Client: The target is a cyclin from Mortierellaceae, possibly a single domain of it: MERRHELVLSATQLSSSVILLSLKYIQKLLKNNPKIHGQQGSEFRLFTVSLMLANKFLDDNTFTNKTWSEVTGINVKEINVMEMEFLNQVQFSLFVSEAEYLDWLHSLENWLKQQSQTQGPVQ

The starting nanobody, numbered sequentially like the target, is: QVQLAESGGGLVQAGGSLRLSCAASGRTSSIYAMGWFRQAPGKERDFVAGINWGTSTPYYADSVKGRFTITRDNYKNTLYLQMDSLKPEDTAVYYCKGILYGYRFDPGEAVWGQGTLVTVSS

This is the structural model for those sequences.
Amino acid sequence: MERRHELVLSATQLSSSVILLSLKYIQKLLKNNPKIHGQQGSEFRLFTVSLMLANKFLDDNTFTNKTWSEVTGINVKEINVMEMEFLNQVQFSLFVSEAEYLDWLHSLENWLKQQSQTQGPVQ
Amino acid sequence: QVQLAESGGGLVQAGGSLRLSCAASGRTSSIYAMGWFRQAPGKERDFVAGINWGTSTPYYADSVKGRFTITRDNYKNTLYLQMDSLKPEDTAVYYCKGILYGYRFDPGEAVWGQGTLVTVSS
Repeated sequence: MERRHELVLSATQLSSSVILLSLKYIQKLLKNNPKIHGQQGSEFRLFTVSLMLANKFLDDNTFTNKTWSEVTGINVKEINVMEMEFLNQVQFSLFVSEAEYLDWLHSLENWLKQQSQTQGPVQ
Repeated sequence: QVQLAESGGGLVQAGGSLRLSCAASGRTSSIYAMGWFRQAPGKERDFVAGINWGTSTPYYADSVKGRFTITRDNYKNTLYLQMDSLKPEDTAVYYCKGILYGYRFDPGEAVWGQGTLVTVSS
């Protein structure tokens, strides 16, 4: 994880649930847009917007776009545009049911478990 | 708890203009973003334009950039779509959509209007 990503997570103190939901949003984005071509720095922008959207969906107390700008160093006008672009790319569909979310968590857990078992200690 | 009502659809000749309205009522303070979608006969419902309700930041589908303008009137809780330089390809039922702030998987999901028909004749 890049130092920038660590600084954002430290400054925002987002729960694991918010972080994991942000990954689900990235998965939805990539599924709908498999030919996404990023410019330099696009990974950090996706990270930022997905966290921002997950924060707004799951938490009662959400950070403003100005606060996200201050924490990330991305200009607030650019944050606002990125937010709307992401919403468009997921067809303005942010709802993830609790059942869907739990299925997502089980999928991630199983993937990690298979990786550990198939790559078990050679020694 | 949010209701949306579209108006302003109709028949117009190619090159003409229409303005669609979407009046929001109920718990309008819970609106996160609003947008316009359209569904042509036999097609899926496609995104046209959206606007963040708090920042008023617009976003447009490529097919309508430069021809359509999305705006809001905060005092009337009304979303507008100004459609200029209309083409026959713009013929569709136009739907207003609101997305609401979520709350712990509580369905603050999208709210749709009933739709308004726009027909662009050649």

Consultant: All structures and mutation effects here are computed rather than measured, inferred from how favorable each predicted interface looks.

Client: The first trial is G102M, in the binder's CDR3. What does it do?

Consultant: It is predicted to be neutral. The glycine only grazes target K56 and F57, while methionine lies against F57 and F95, and binder F37 picks up target Q91. The added contact brings no clear benefit, so the parent sequence stays.

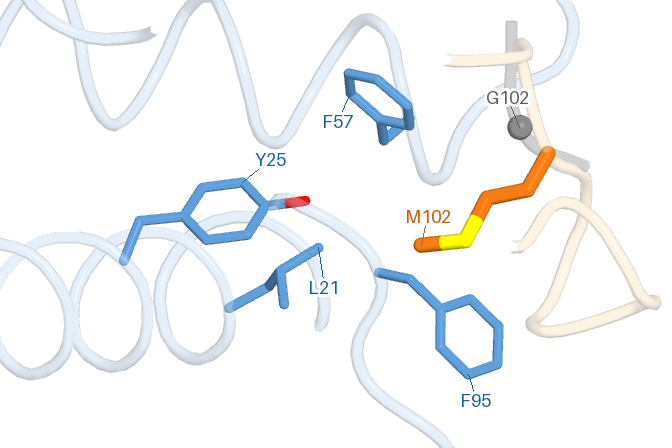
G102M beside target L21, Y25, F57 and F95, with the old side chain gray, the new one orange and target residues blue. In every panel, a dashed line is a polar contact in that particular model; some don't hold up in repeat predictions, and the text doesn't count them.

Client: What about F105L, in the same loop?

Consultant: That is predicted to be harmless, and the parent sequence is unchanged. Phenylalanine spreads across target F57, L58, V96, S97, E98 and Y101, whereas leucine keeps only E98. Binder F37 again gains Q91. The ring seems less important than its broad footprint suggests.

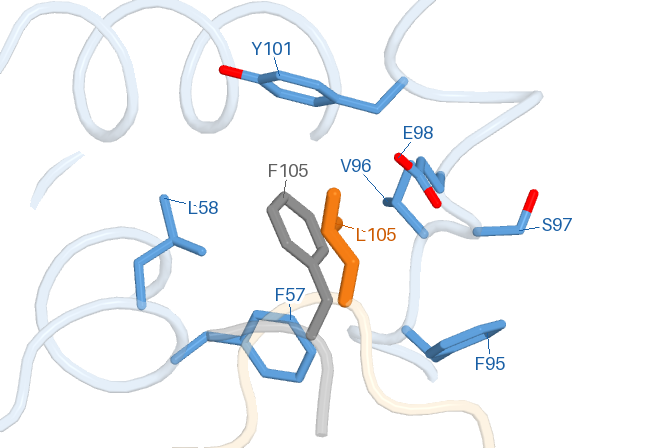
F105L with target F57, L58, F95, V96, S97, E98 and Y101.

Client: Suppose Y32L in CDR1 is combined with Y101L in CDR3.

Consultant: The pair is expected to hurt badly. Binder Y32 rests against target L53, K56, L87 and L94, and both touches and hydrogen-bonds to E83, while binder Y101 only brushes K56. The variant cannot be placed reliably on the target. Losing Y32 is the likelier cause, but this trial cannot separate the mutations.

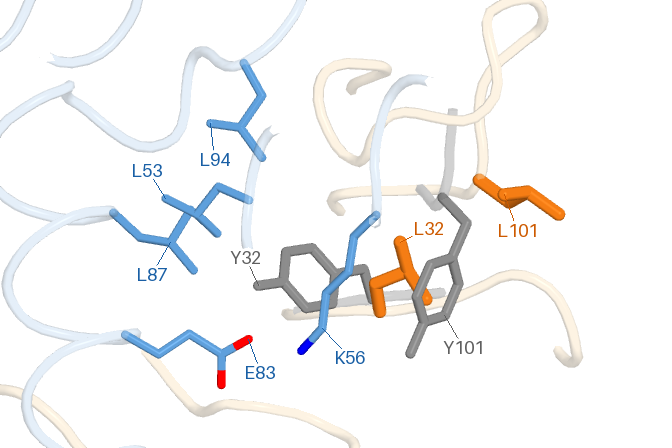
Y32L and Y101L laid onto the earlier design's pose, with target L53, K56, E83, L87 and L94.

Client: And Y32F together with N52V, in CDR2?

Consultant: This is predicted to be strongly deleterious, with no dependable binding mode. In the parent sequence, binder Y32 and N52 both hydrogen-bond to target E83, and N52 also touches M84. Neither new side chain can donate a hydrogen bond, which may leave that carboxylate without partners, though each mutation's share is unknown.

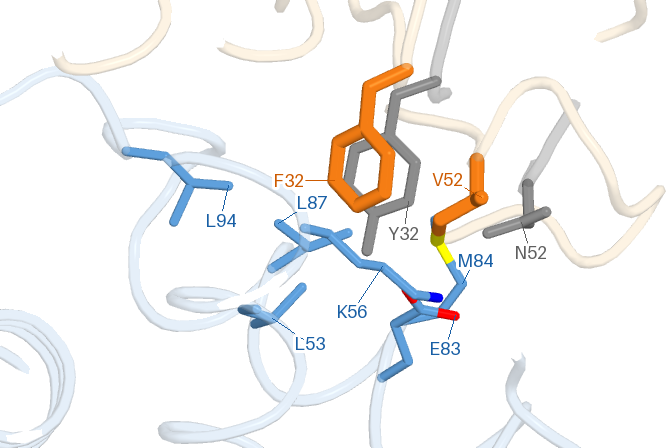
Y32F and N52V with target L53, K56, E83, M84, L87 and L94.

Client: How does T57S fare, also in CDR2?

Consultant: It is predicted to be harmful. The binder's threonine sits against N80 and M84 on a target helix, and with serine the placement becomes uncertain. Serine keeps the hydroxyl but lacks the methyl group, which may be needed for a snug fit.

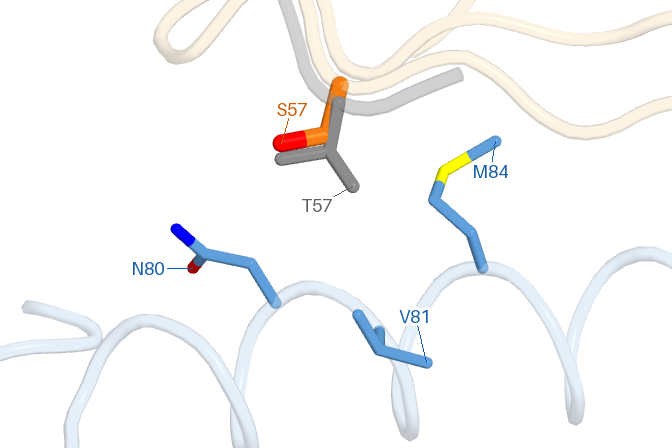
T57S with target N80, V81 and M84.

Client: What happens with N52M alone?

Consultant: Expect it to hurt. Binder N52 offers a short amide to target E83 while leaning on M84. Methionine is longer and cannot replace that hydrogen bond, a plausible reason why no convincing complex emerges.

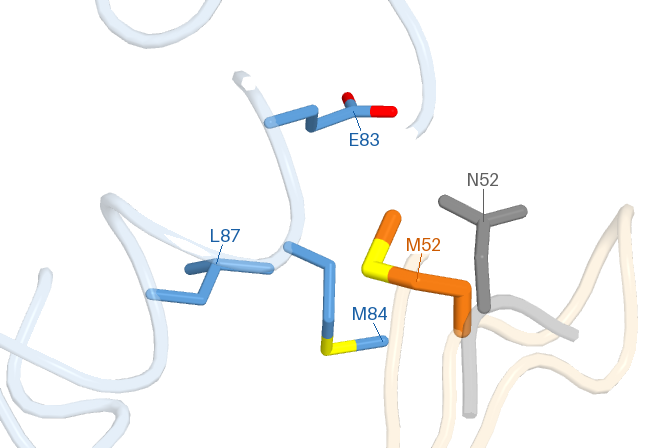
N52M with target E83, M84 and L87.

Client: Is Y59M, further along CDR2, any different?

Consultant: Y59M is predicted to be neutral and is not kept. Methionine covers the same target residues as tyrosine, M84, E85 and N88, although binder F105 loses touch with E98. This position apparently needs a sizeable side chain along the helix, without requiring a ring or a hydroxyl.

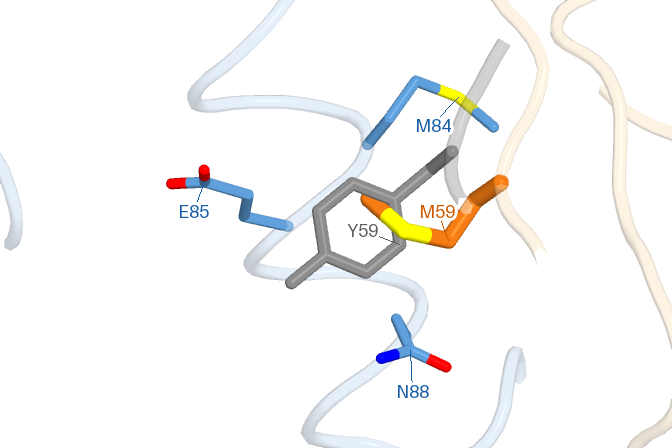
Y59M with target M84, E85 and N88.

Client: Back at binder position 57, what does T57I give?

Consultant: It is predicted to be very harmful. Threonine's contacts with target N80 and M84 give way to an unresolved binding mode. Isoleucine keeps the branching but adds bulk and drops the hydroxyl. Since serine also fares poorly, I infer that the site favors threonine's particular mix of size, shape and polarity.

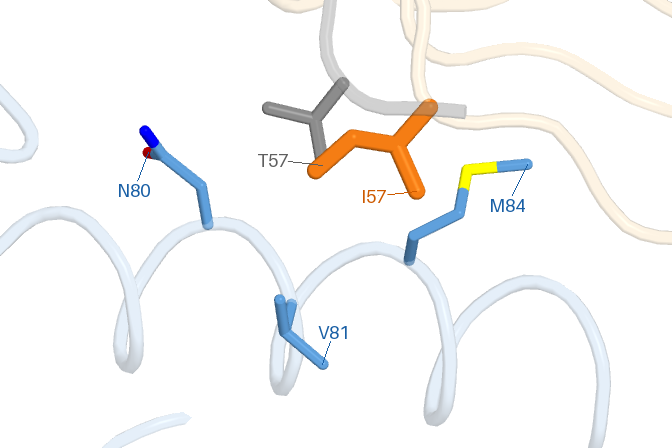
T57I with target N80, V81 and M84.

Client: The next trial is I99L, in CDR3.

Consultant: That one is predicted to be beneficial. Isoleucine reaches only target F92, while leucine meets L87, F92 and L94. Moving the branch further from the backbone seems to suit this hydrophobic cluster, even though binder F105 lets go of V96 and S97. I99L joins the parent sequence.

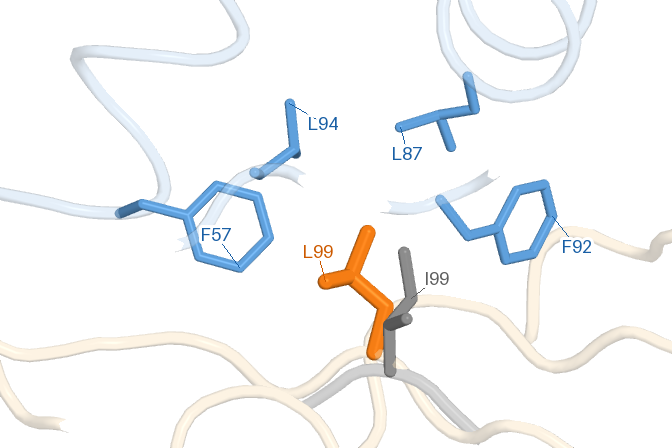
I99L with target F57, L87, F92 and L94.

Client: On that background, what does T55Y do in CDR2?

Consultant: Its predicted effect is neutral. Threonine now makes only glancing contact with target N80. Tyrosine lies against N65 and N80 and hydrogen-bonds to the N65 backbone, but binder T57 loses M84. The gain and loss may cancel, and the mutation is left out.

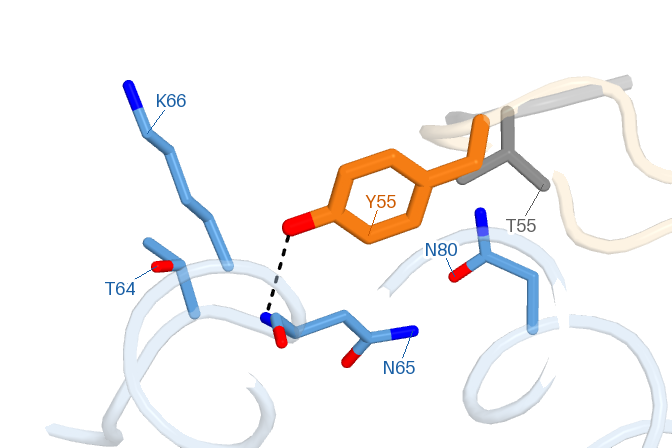
T55Y with target T64, N65, K66 and N80.

Client: What about P107I, in CDR3?

Consultant: It is expected to help. Proline touches only target F95. Isoleucine settles among target L21, F57, L58, V96 and Y101, and forms a backbone-to-backbone hydrogen bond with V96. It probably gains both from filling a hydrophobic pocket and from having the backbone NH that proline lacks.

Client: Does the rest of the binder adjust?

Consultant: Yes. Binder G108 pairs its backbone with that of target F95, D106 meets F95, and framework F47 gains a backbone hydrogen bond to Q91. Meanwhile binder L99 releases target L94, Y103 releases D60, and F105 releases target Y101. The parent sequence now carries I99L and P107I.

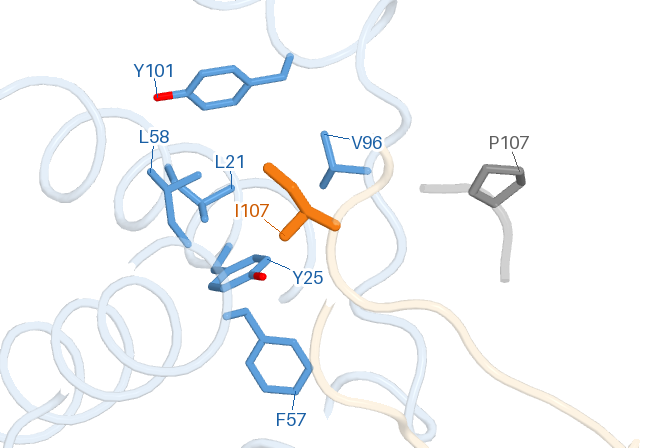
P107I with target L21, Y25, F57, L58, V96 and Y101, the old binder laid onto the new pose.

Client: How does the neighboring mutation D106V come out?

Consultant: It is predicted to be deleterious. Aspartate touches target F95 and hydrogen-bonds to the backbone of E98. Valine keeps the F95 contact but cannot accept that bond, which probably explains the decline. A new contact between binder L99 and target F57 does not compensate.

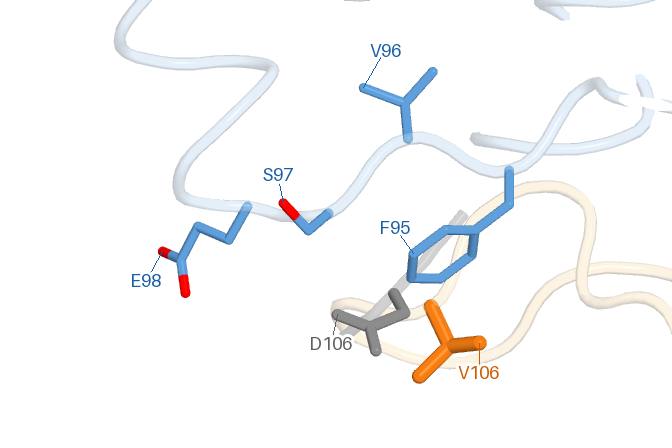
D106V with target F95, V96, S97 and E98.

Client: And N52I, back in CDR2?

Consultant: A strongly harmful effect is predicted, and the binder has no reliable placement. Asparagine's hydrogen bond to target E83 is impossible for isoleucine, whose branching may also fit poorly beside M84. Like the methionine and valine variants, this points to a need for a compact polar residue.

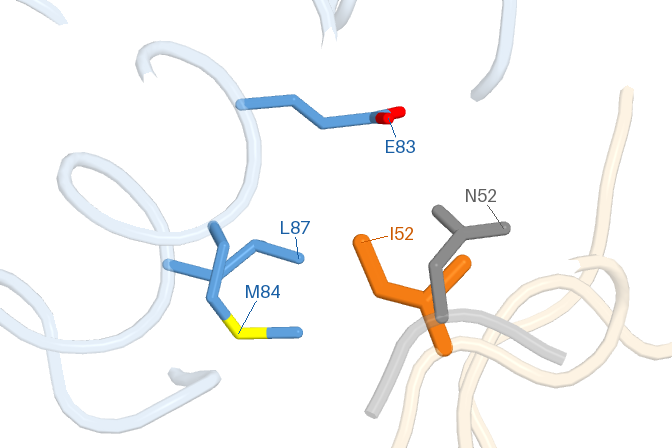
N52I with target E83, M84 and L87.

Client: What if the side chain at binder position 105 is removed, with F105G?

Consultant: That is expected to hurt. By now the phenylalanine contacts only target E98, which glycine hardly reaches. Binder L99 gains F57 and L94, and binder Y101 gains F57, but I107 loses L58 and F47 loses its bond to Q91. Leucine was tolerated in the starting design, so having some side chain here may help steady the loop.

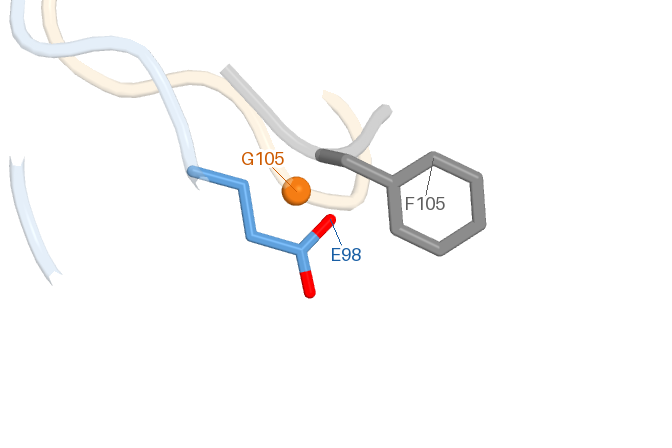
F105G with target E98.

Client: What does Y32M do on its own?

Consultant: It is predicted to be severely deleterious, leaving the binding mode in doubt. Binder Y32 currently nestles against target L53, K56, F57, E83 and L87, and hydrogen-bonds to E83. Methionine supplies neither ring nor hydroxyl. This isolates the position and suggests that tyrosine's combination of hydrophobic surface and polar tip matters.

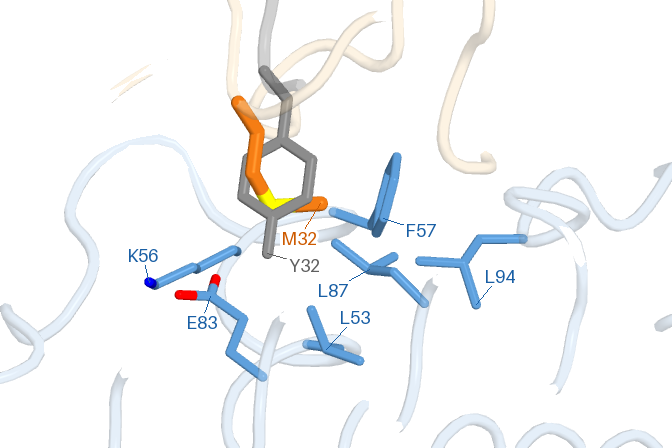
Y32M with target L53, K56, F57, E83, L87 and L94.

Client: Consider Y101K with G108P, both in CDR3.

Consultant: Together they are predicted to be harmful. Binder Y101 rests on target K56, whereas lysine finds no lasting partner, perhaps because like charges repel. Proline loses glycine's backbone hydrogen bond with F95 and only skims that residue. The loop rearranges: binder R104 and F105 engage target L58 and L99 regains L94, but D106 loses F95, I107 loses L21 and F47 loses its Q91 bond. Either mutation could be responsible.

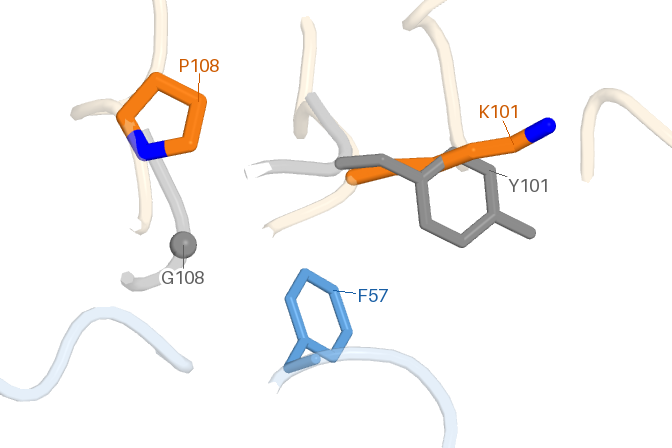
G108P and Y101K with target F57, the old binder laid onto the new pose.

Client: How about G108L by itself?

Consultant: It is expected to hurt a great deal. Glycine lies backbone to backbone with target F95, and with leucine no trustworthy arrangement appears. Leucine still has a backbone NH, so crowding or a loss of glycine's flexibility is the likelier problem, and either could apply to proline too.

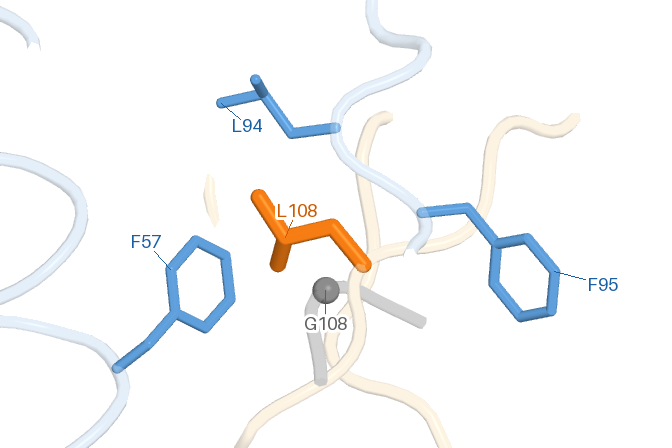
G108L with target F57, L94 and F95.

Client: What comes of pairing F105G with A110D, also in CDR3?

Consultant: The combination is predicted to be helpful and becomes the parent sequence. Alanine has no consistent target contact, while aspartate touches and hydrogen-bonds to target S93. G105 again hardly reaches E98. Binder L99 gains L94 and binder Y101 gains F57, while Y32 loses K56, and the backbone bonds from F47 to Q91 and G108 to F95 disappear. F105G alone hurts on the same parent sequence, so the gain appears to depend on A110D, plausibly through S93. Whether A110D would do as well alone is untested.

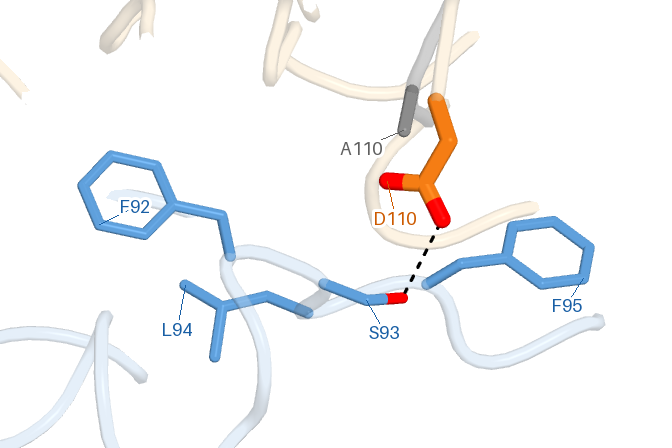
A110D with target F92, S93, L94 and F95.

Client: Which design comes out best overall?

Consultant: The one carrying I99L, F105G, P107I and A110D, which has a confidently modelled interface and is predicted to be far better than the start: QVQLAESGGGLVQAGGSLRLSCAASGRTSSIYAMGWFRQAPGKERDFVAGINWGTSTPYYADSVKGRFTITRDNYKNTLYLQMDSLKPEDTAVYYCKGLLYGYRGDIGEDVWGQGTLVTVSS

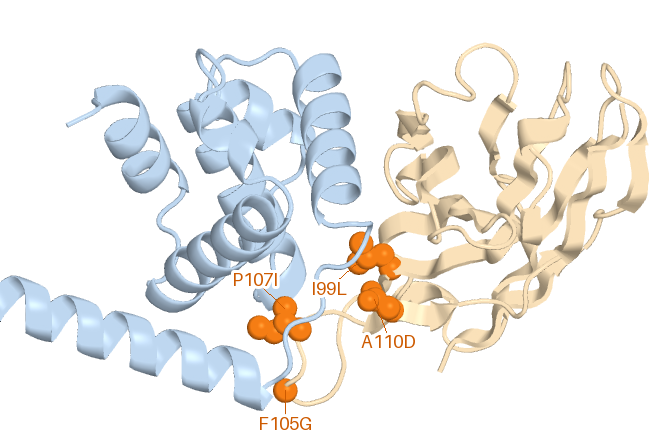
The whole final complex, with the target pale blue, the binder pale orange and side chains that differ from the start as orange spheres.

Client: So what does this target want from a binder?

Consultant: Along the target helix bearing N80, E83 and M84, the predictions favor keeping binder Y32 and N52 as hydrogen-bond donors to E83, with threonine at position 57. Around target F92, they favor leucine at binder position 99, alongside the unmutated F37, F47 and K97, which hydrogen-bonds to the backbone of Q91 and F92.

Further along CDR3, they favor isoleucine at 107 for the pocket formed by target L21, F57, L58, V96 and Y101. Around it belong aspartate at 106 for the E98 backbone, glycine at 108 and, at least together with G105, aspartate at 110 for S93.

Binder positions 55, 59 and 102 tolerate the substitutions tried, but extra contact there earns nothing. The predictions argue against nonpolar replacements for Y32, N52 or D106, resizing T57, adding bulk at 108, and making F105G on its own.